Engineer: The target is a PadR family transcriptional regulator from Streptomyces: MKTSLSLLRVLAALLEKPDDLAYGYDLMKATGLRSGSLYPILARLTAEGWVTRETEESRPSEGPARRYYRLTAHGAAEARRELASAATGLTFGHRPHLGVSGA

The starting nanobody, numbered sequentially, is: EVQLVESGGGLVQPGGSLRLSCAASGFIFQLFYMAWFRQAPGKEREFVAESGLFSATKYGASVVGRFTMSRDDSKNTVYLQMNSLRAEDTAVYYCAAKLVTSRGGDYDYWGQGTLVTVSS

Here is the predicted structure of the unmutated complex.
């Protein structure tokens, strides 16, 4: 899956509460992404088995049934790898130097 | 490369207010938990505040109700509004960041700090 900033933001939002259901509207608010950016990403994650897409049961007095997403175990593992990979290009400026005198 | 640069420190009288800023650059600000820590001379570094991506901000017991942390993703900046300052708030204040994970952990990136002195 091609990595983009928008994808990484969606993955981070899902990983903050990995056991919870996520509604698209809440993900738009959490990530700052508009629907035109968010839903193609969610469709890709669904197609690759990283999330499951579920539909809330409709009631006659409510509008269309809402969709929500759940991170799969596979998706959680892949999302963590993607985020860690994005971070590995960073240089730590404040890590203590571990001297190897006597080695 | 990630850089964290604090500013806004200075001398302020007890009961006063001060606003610190931390400008982040280099990488993906929206993927990081951001935090403020402080260290007074001769003391261990103390947690002040943490802002997750989507969760409520957490505060240390010594500052809750007096300090407010906020973040502005459009400016890659976090702020610390410090009100009702006391002498014991005198410290070097550090901005810190860690990548979002499902687990707590140590902060990986630190700024150089900004000095706040509360003195009459």
């Amino acid at each position: 899956m091609k990595t983009s900033l928008s994808l990484l933001r969606v993955l981070a939002a899902l990983l903050e509460k990995p056991d919870d259901l996520a509604y698209g509207y809440d993900l738009m608010k959490a990530t700052g992404l508009r629907s035109g950016s968010l839903y193609p990403i969610l469709a890709r994650l669904t197609a690759e088995g990283w999330v499951t897409r579920e539909t809330e049961e409709s009631r006659p007095s409510e509008g269309p049934a809402r969709r929500y997403y759940r991170l799969t175990a596979h998706g959680a593992a892949e999302a963590r790898r993607e985020l860690a990979s994005a971070a590995t290009g960073l240089t730590f400026g404040h890590r203590p130097h571990l001297g190897v005198s006597g080695a | 490369e990630v850089q964290l640069v604090e500013s806004g420190g200075g001398l302020v009288q007890p009961g006063g207010s001060l606003r610190l800023s931390c400008a982040a650059s280099g990488f993906i600000f929206q993927l990081f938990y951001m935090a403020w820590f402080r260290q007074a001379p001769g003391k261990e570094r103390e947690f002040v505040a943490e802002s997750g991506l989507f969760s409520a901000t957490k505060y240390g017991a010594s500052v809750v109700g007096r300090f407010t942390m906020s973040r502005d993703d459009s400016k890659n900046t976090v702020y610390l509004q410090m009100n009702s300052l006391r002498a014991e708030d005198t410290a070097v204040y550090y901005c810190a960041a860690k990548l979002v994970t499902s687990r707590g952990g140590d902060y990986d990136y630190w700024g150089q700090g900004t000095l706040v002195t509360v003195s009459s």

Analyst: Every structure and binding outcome here comes from computation, not experiment.

Engineer: The first mutant changes the binder's phenylalanine 27 to tyrosine and phenylalanine 32 to proline, two CDR1 positions without steady target contact. Is it predicted to improve on the start?

Analyst: No, it is a step backward, with no reliable pose. Proline restricts the backbone and may distort the loop.

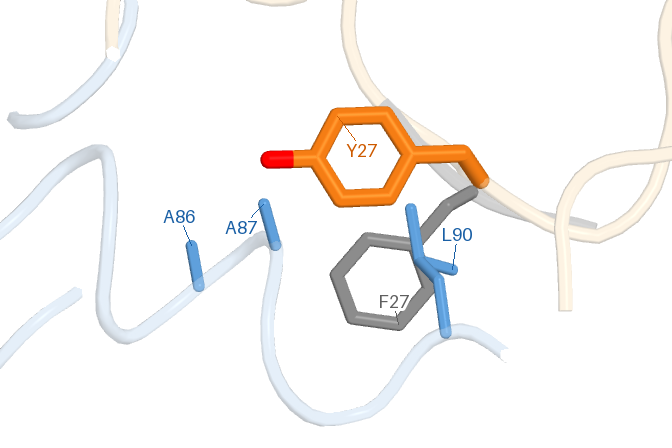
Phenylalanine 27 to tyrosine, overlaid on the earlier pose near target Ala86, Ala87 and Leu90, with the old side chain gray, the new orange and target residues blue. These views use one predicted model apiece and draw its polar contacts as dashes; some don't hold up in repeat predictions, and the text doesn't count them.

Engineer: Leu31 rests on target Leu8 and Leu83. Phe54, in CDR2, meets target Ala13, Glu16 and Ala30, its backbone hydrogen-bonding to Glu16. Is predicted binding less tight after leucine 31 to proline and phenylalanine 54 to serine?

Analyst: Yes, far less, and the placement is uncertain. Shrinking both hydrophobic side chains probably sacrifices packing.

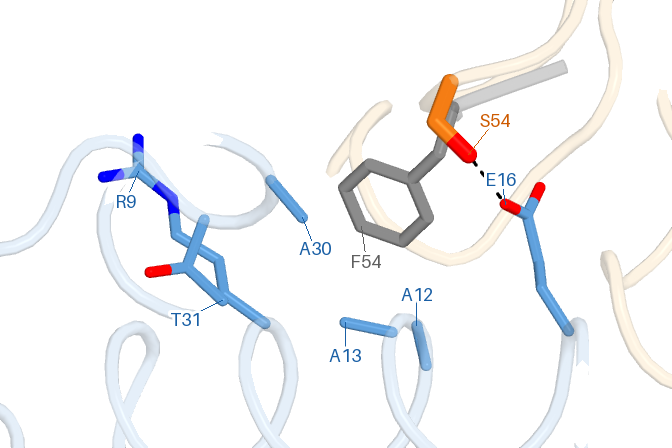
Phenylalanine 54 to serine, near target Ala13, Glu16 and Ala30.

Engineer: Asp108, in CDR3, touches target Phe92. What happens with aspartate 108 to threonine and leucine 31 to lysine?

Analyst: Predicted binding falls sharply, and no convincing pose emerges. Lysine's charge may be unwelcome between the target's leucines.

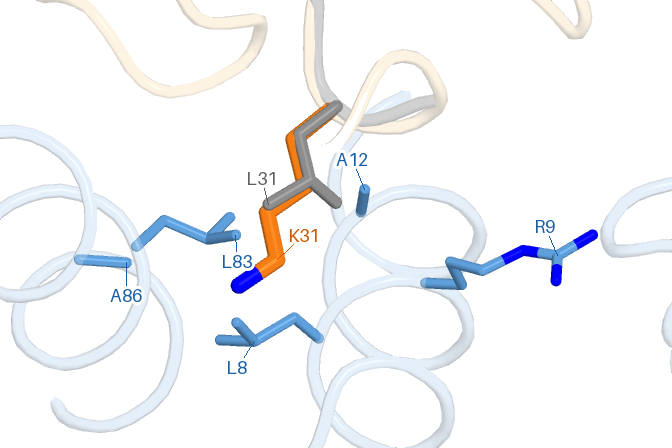
Leucine 31 to lysine, overlaid on the earlier pose near target Leu8 and Leu83.

Engineer: The binder's Val100, in CDR3, sits against target Ala12. Would you expect valine 100 to leucine, with phenylalanine 27 to leucine, to help?

Analyst: No, they should hinder engagement. The pose is unreliable, but a longer side chain could crowd the helix at Ala12.

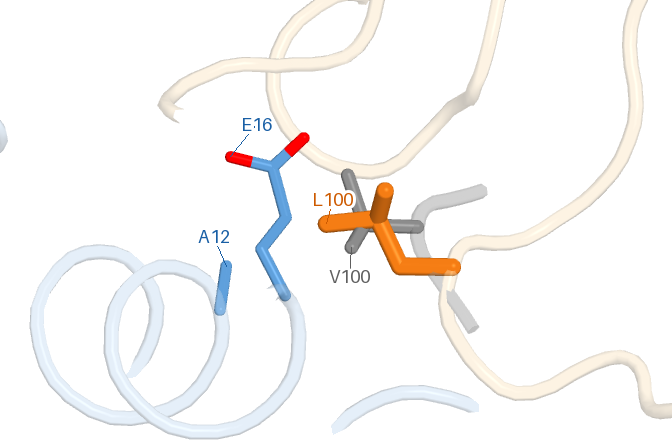
Valine 100 to leucine, near target Ala12 and Glu16.

Engineer: Gln30 grazes target Arg9, and Leu99 lies on target Leu83 and Ala87. Are glutamine 30 to tyrosine and leucine 99 to isoleucine a predicted improvement?

Analyst: No, a step backward, without a dependable pose. Tyrosine's bulk or isoleucine's branching near the backbone might fit poorly.

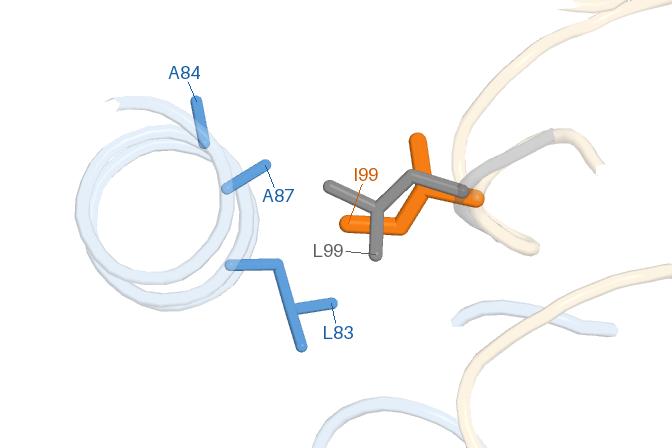
Leucine 99 to isoleucine, overlaid on the earlier pose near target Leu83, Ala84 and Ala87.

Engineer: Neither Phe32 nor Ser102 touches the target steadily. Is modelled binding weaker after phenylalanine 32 to isoleucine and serine 102 to valine?

Analyst: Yes, weaker, with no clear placement. The contacts don't explain it.

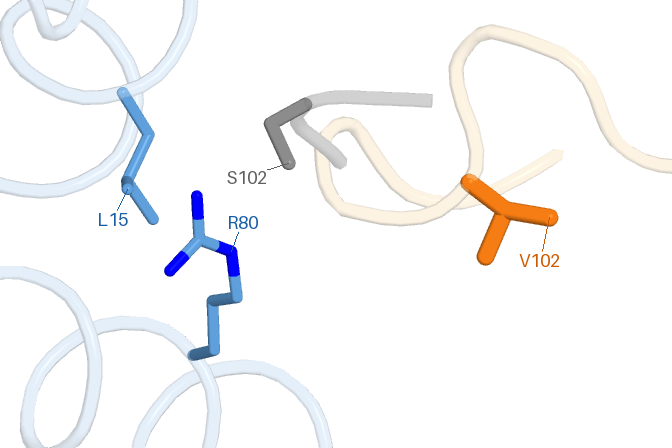
Serine 102 to valine, overlaid on the earlier pose near target Leu15 and Arg80.

Engineer: Ile28 brushes target Leu5, Leu8 and Ala86, while Leu53 brushes target Ala12 and Glu16. What happens with isoleucine 28 to arginine and leucine 53 to valine?

Analyst: Predicted binding goes down, and the pose is uncertain. Arginine may suit that hydrophobic patch poorly.

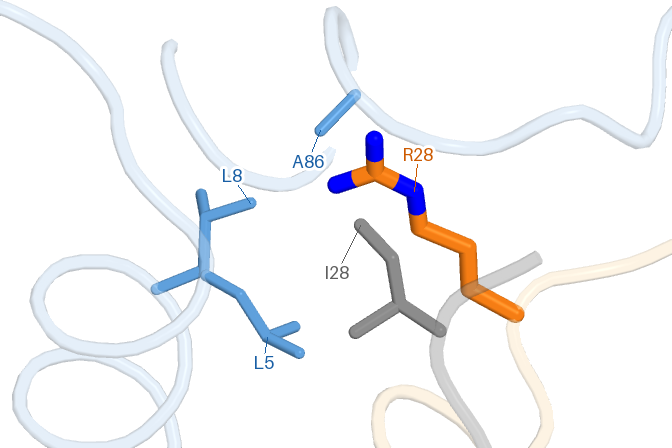
Isoleucine 28 to arginine, near target Leu5, Leu8 and Ala86.

Engineer: Would you expect leucine 53 to asparagine to help, together with lysine 98 to leucine, where there is no steady contact?

Analyst: Yes, they should help, and this becomes the best design so far. The pose shifts: Asn53's backbone hydrogen-bonds to target Glu16, and Phe54 gains target Lys17, Ala22 and Leu27. Tyr33 loses its hydrogen bond to Glu16, and Leu99 leaves Leu83. Leu98 makes no steady contact. CDR2 may be better seated, though either replacement could be responsible.

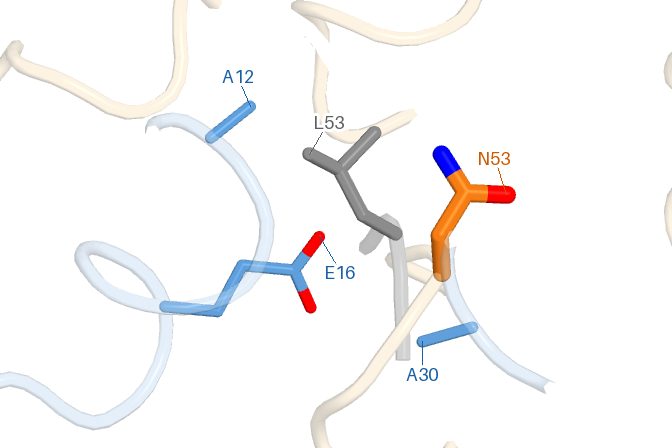
Leucine 53 to asparagine, near target Ala12, Glu16 and Ala30.

Engineer: In that design, Leu31 touches target Leu8 and Leu83, and Tyr33 leans on target Glu16. Are leucine 31 to isoleucine and tyrosine 33 to lysine predicted to improve it?

Analyst: No, they are a large step backward. Ile31 adds target Ala12, but Lys33 hardly reaches Glu16 despite their opposite charges. Lost packing there may matter.

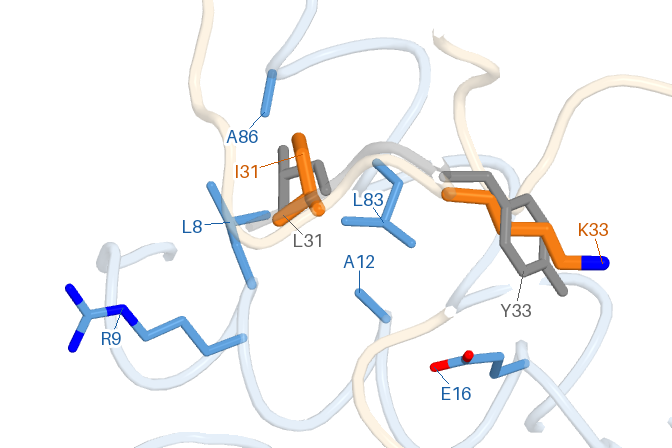
Leucine 31 to isoleucine and tyrosine 33 to lysine, near target Leu8, Ala12, Glu16 and Leu83.

Engineer: Leu99 still rests on target Ala87, while Asp108 now lacks steady contact. Is predicted binding less tight after leucine 99 to phenylalanine and aspartate 108 to alanine?

Analyst: Yes, much less, with no trustworthy pose. The ring may fit the helix poorly, or Asp108 may support CDR3's shape.

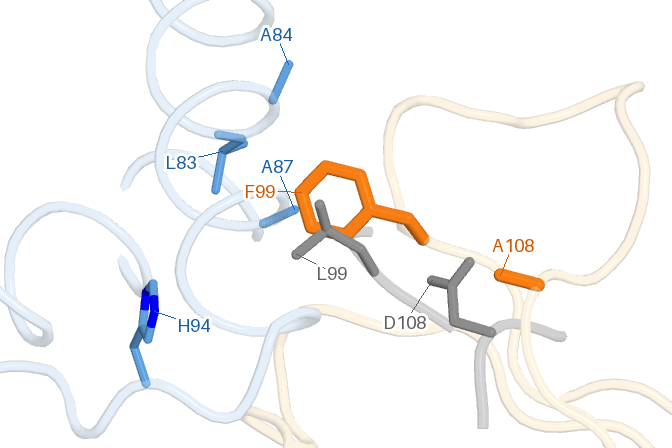
Leucine 99 to phenylalanine and aspartate 108 to alanine, near target Leu83, Ala87 and His94.

Engineer: Gly52 just reaches target Glu16, and Asp106 touches target His97. What happens with glycine 52 to glutamate and aspartate 106 to tyrosine?

Analyst: Predicted binding drops steeply, and the placement is unresolved. Glu52 could bring both crowding and a like charge beside Glu16.

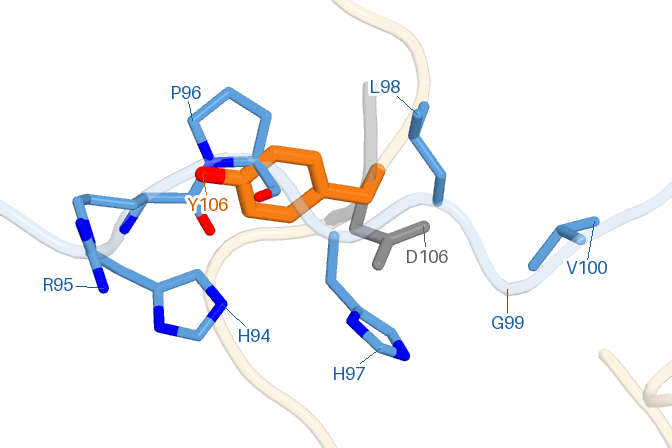
Aspartate 106 to tyrosine, overlaid on the earlier pose near target His94 through Val100.

Engineer: Would you expect aspartate 106 to glutamate to help, with asparagine 53 to leucine at the position whose backbone bonds to target Glu16?

Analyst: No, they should hinder engagement badly, and no firm pose appears. This hints that Asn53 matters, although the second replacement prevents a clean test.

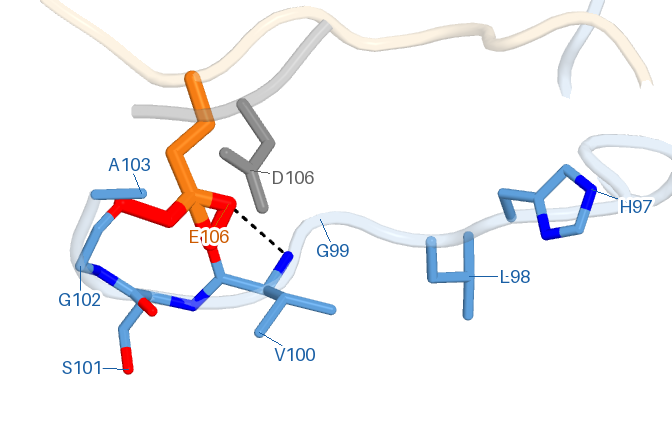
Aspartate 106 to glutamate, near target His97 through Ala103.

Engineer: Tyr109 lies against target Thr91 and hydrogen-bonds to it. Are tyrosine 109 to isoleucine and aspartate 106 to histidine a predicted improvement?

Analyst: No, a major setback, without a credible pose. Isoleucine lacks the ring and hydroxyl, which may contribute.

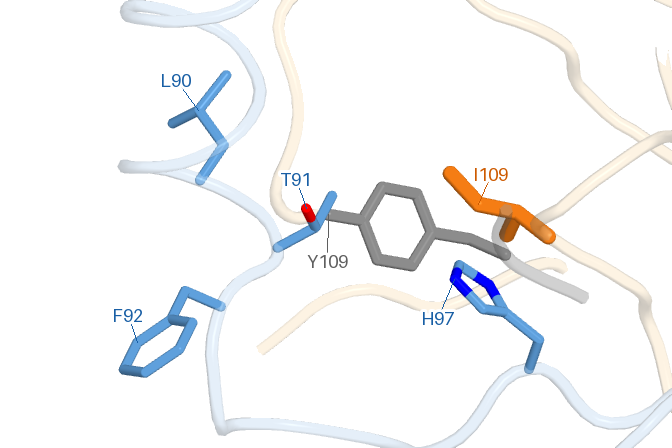
Tyrosine 109 to isoleucine, near target Leu90, Thr91, Phe92 and His97.

Engineer: Phe54 now covers target Ala13, Glu16, Lys17, Ala22, Asp26, Leu27 and Ala30, while Phe32 still lacks steady contact. Is predicted binding less tight after phenylalanine 54 to methionine and phenylalanine 32 to tyrosine?

Analyst: No, tighter, so both replacements join the best design so far. The pose shifts again. Met54 gives up Lys17 and Ala22 but keeps the rest, including the backbone hydrogen bond to Glu16. Tyr32 grazes target Ala87, Asn53 gains Ala30, and Ser55 leaves Lys17. Flexible methionine may fit between the helices better than a rigid ring, though its effect isn't isolated.

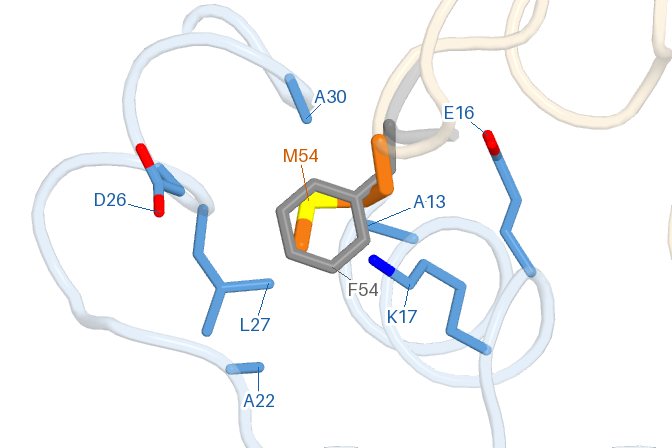
Phenylalanine 54 to methionine, near target Ala13, Glu16, Asp26, Leu27 and Ala30.

Engineer: Ile28 now rests on target Leu5, and Asn53 meets target Glu16 and Ala30. What happens with isoleucine 28 to tryptophan and asparagine 53 to isoleucine?

Analyst: Predicted binding falls a long way. Trp28 adds target Ala86 and Leu90, Ile53 adds Ala12 and Ala13 while keeping its backbone bond, and Leu31 regains Leu83. However, Tyr33 loses a hydrogen bond to Glu16's backbone, and Met54 stops packing against Glu16. The extra hydrophobic contact may come at the cost of fit around that glutamate.

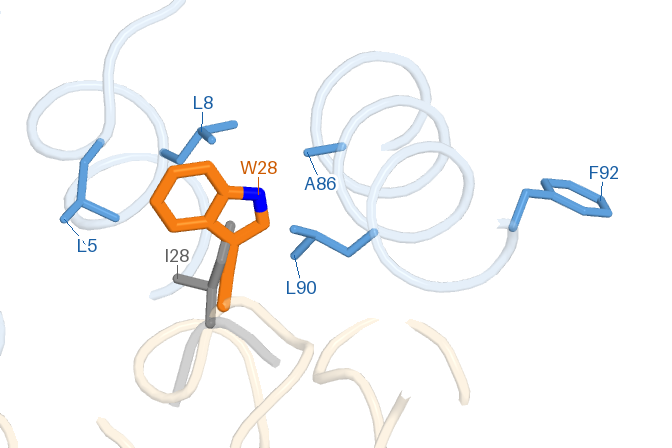
Isoleucine 28 to tryptophan, near target Leu5, Leu8, Ala86 and Leu90.

Engineer: In the best design so far, Tyr33 packs against target Glu16 and bonds to its backbone, while Asp106 has no steady contact. Would you expect tyrosine 33 to leucine and aspartate 106 to proline to help?

Analyst: Yes, they should help, and both are carried forward. Leu33 still touches Glu16. The binder's Arg103 takes over bonding to that backbone, and its Val100 leaves Glu16. Pro106 makes no steady contact, but might stiffen CDR3 in a useful shape.

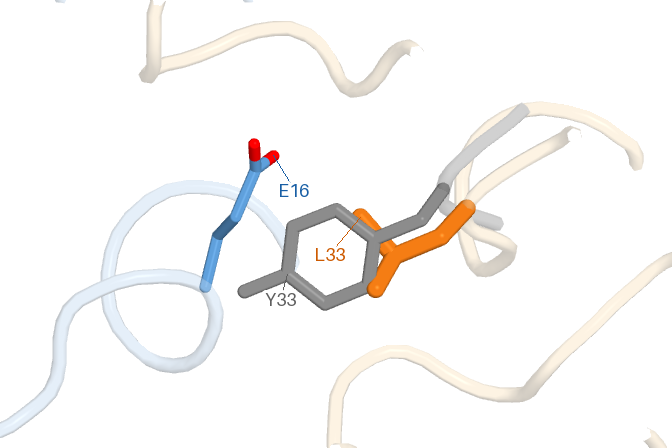
Tyrosine 33 to leucine, beside target Glu16.

Engineer: Thr57 and Ser102 have no lasting target contact. Are threonine 57 to valine and serine 102 to asparagine a predicted improvement?

Analyst: No, roughly equal, so neither is kept. Neither new side chain engages the target, which probably explains the tolerance.

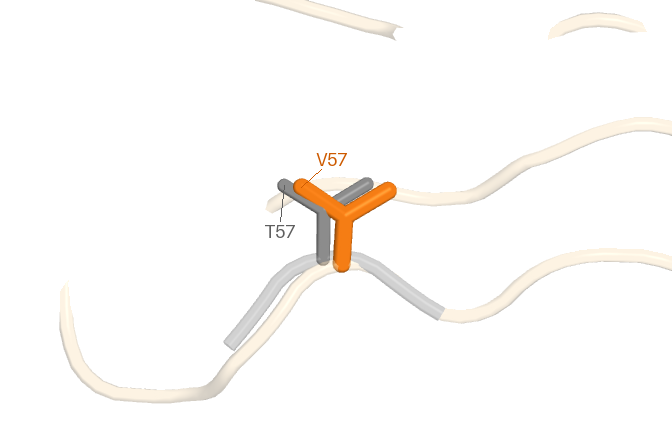
Threonine 57 to valine, with no target residue close enough to draw.

Engineer: Leu31 rests on target Leu8, and Tyr109 no longer has steady contact. Is modelled binding weaker after leucine 31 to phenylalanine and tyrosine 109 to glutamate?

Analyst: Yes, far weaker. Phe31 adds target Ala12 and Leu83, while Glu109 gains nothing. The contacts don't explain the drop, though Phe31 also differs from leucine in shape and may sit awkwardly.

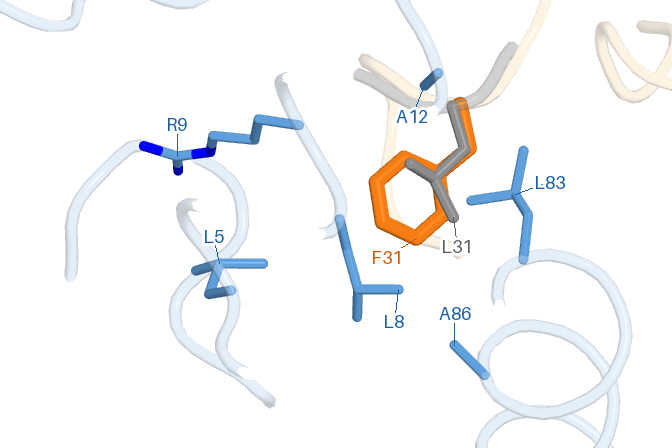
Leucine 31 to phenylalanine, near target Leu8, Ala12 and Leu83.

Engineer: Ile28 touches target Leu5 and Thr91, and Leu33 touches target Glu16. What happens with isoleucine 28 to leucine and leucine 33 to tyrosine?

Analyst: Predicted binding stays about level, so neither is kept. Leu28 moves to target Leu90, and Tyr33 packs against Glu16. The binder's Val100 regains Glu16 as Arg103 loses its bond there. These exchanges may offset each other.

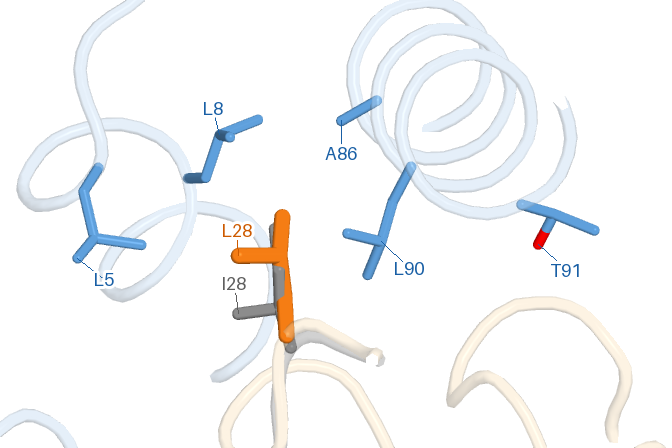
Isoleucine 28 to leucine, near target Leu5, Leu90 and Thr91.

Engineer: Which design is best overall?

Analyst: The one carrying Tyr32, Leu33, Asn53, Met54, Leu98 and Pro106. It has a confidently modelled interface and is predicted to bind far better than the start: EVQLVESGGGLVQPGGSLRLSCAASGFIFQLYLMAWFRQAPGKEREFVAESGNMSATKYGASVVGRFTMSRDDSKNTVYLQMNSLRAEDTAVYYCAALLVTSRGGPYDYWGQGTLVTVSS

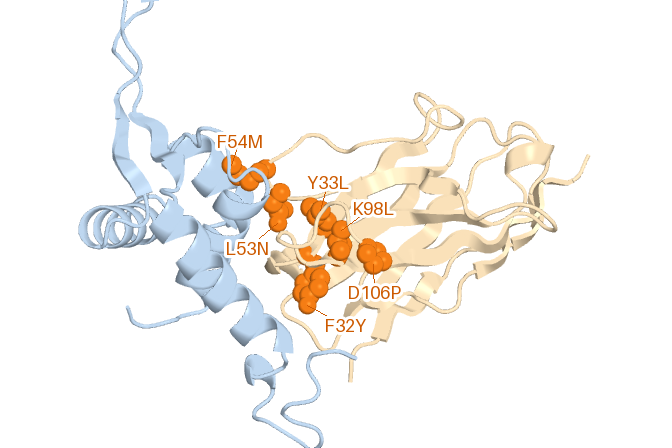
The final complex, with the target pale blue, the binder pale orange and side chains differing from the start as orange spheres.

Engineer: What does this target want from a binder?

Analyst: The predictions favor surrounding target Glu16 with hydrogen bonds and packing. The backbones of binder residues 53 to 55 bond to it, as does Ser55's side chain, while Arg103 bonds to its backbone. Leucine or tyrosine at 33 can pack alongside. Asparagine is favored at 53, and flexible, hydrophobic methionine at 54, against target Ala13, Asp26, Leu27 and Ala30.

Elsewhere, they favor medium-sized aliphatic side chains on the target's helices: Ile28 on Leu5 and Thr91, Leu31 on Leu8, Leu99 on Ala87 and Val100 on Ala12. The binder's Gln30 meets Arg9, and its Thr101 meets Leu15 and Arg80.

They disfavor replacing Leu31, placing charges or large rings on those hydrophobic patches, putting glutamate at 52, and using aliphatic side chains at 53. Every mutant pairs two replacements, so these individual preferences remain inferences.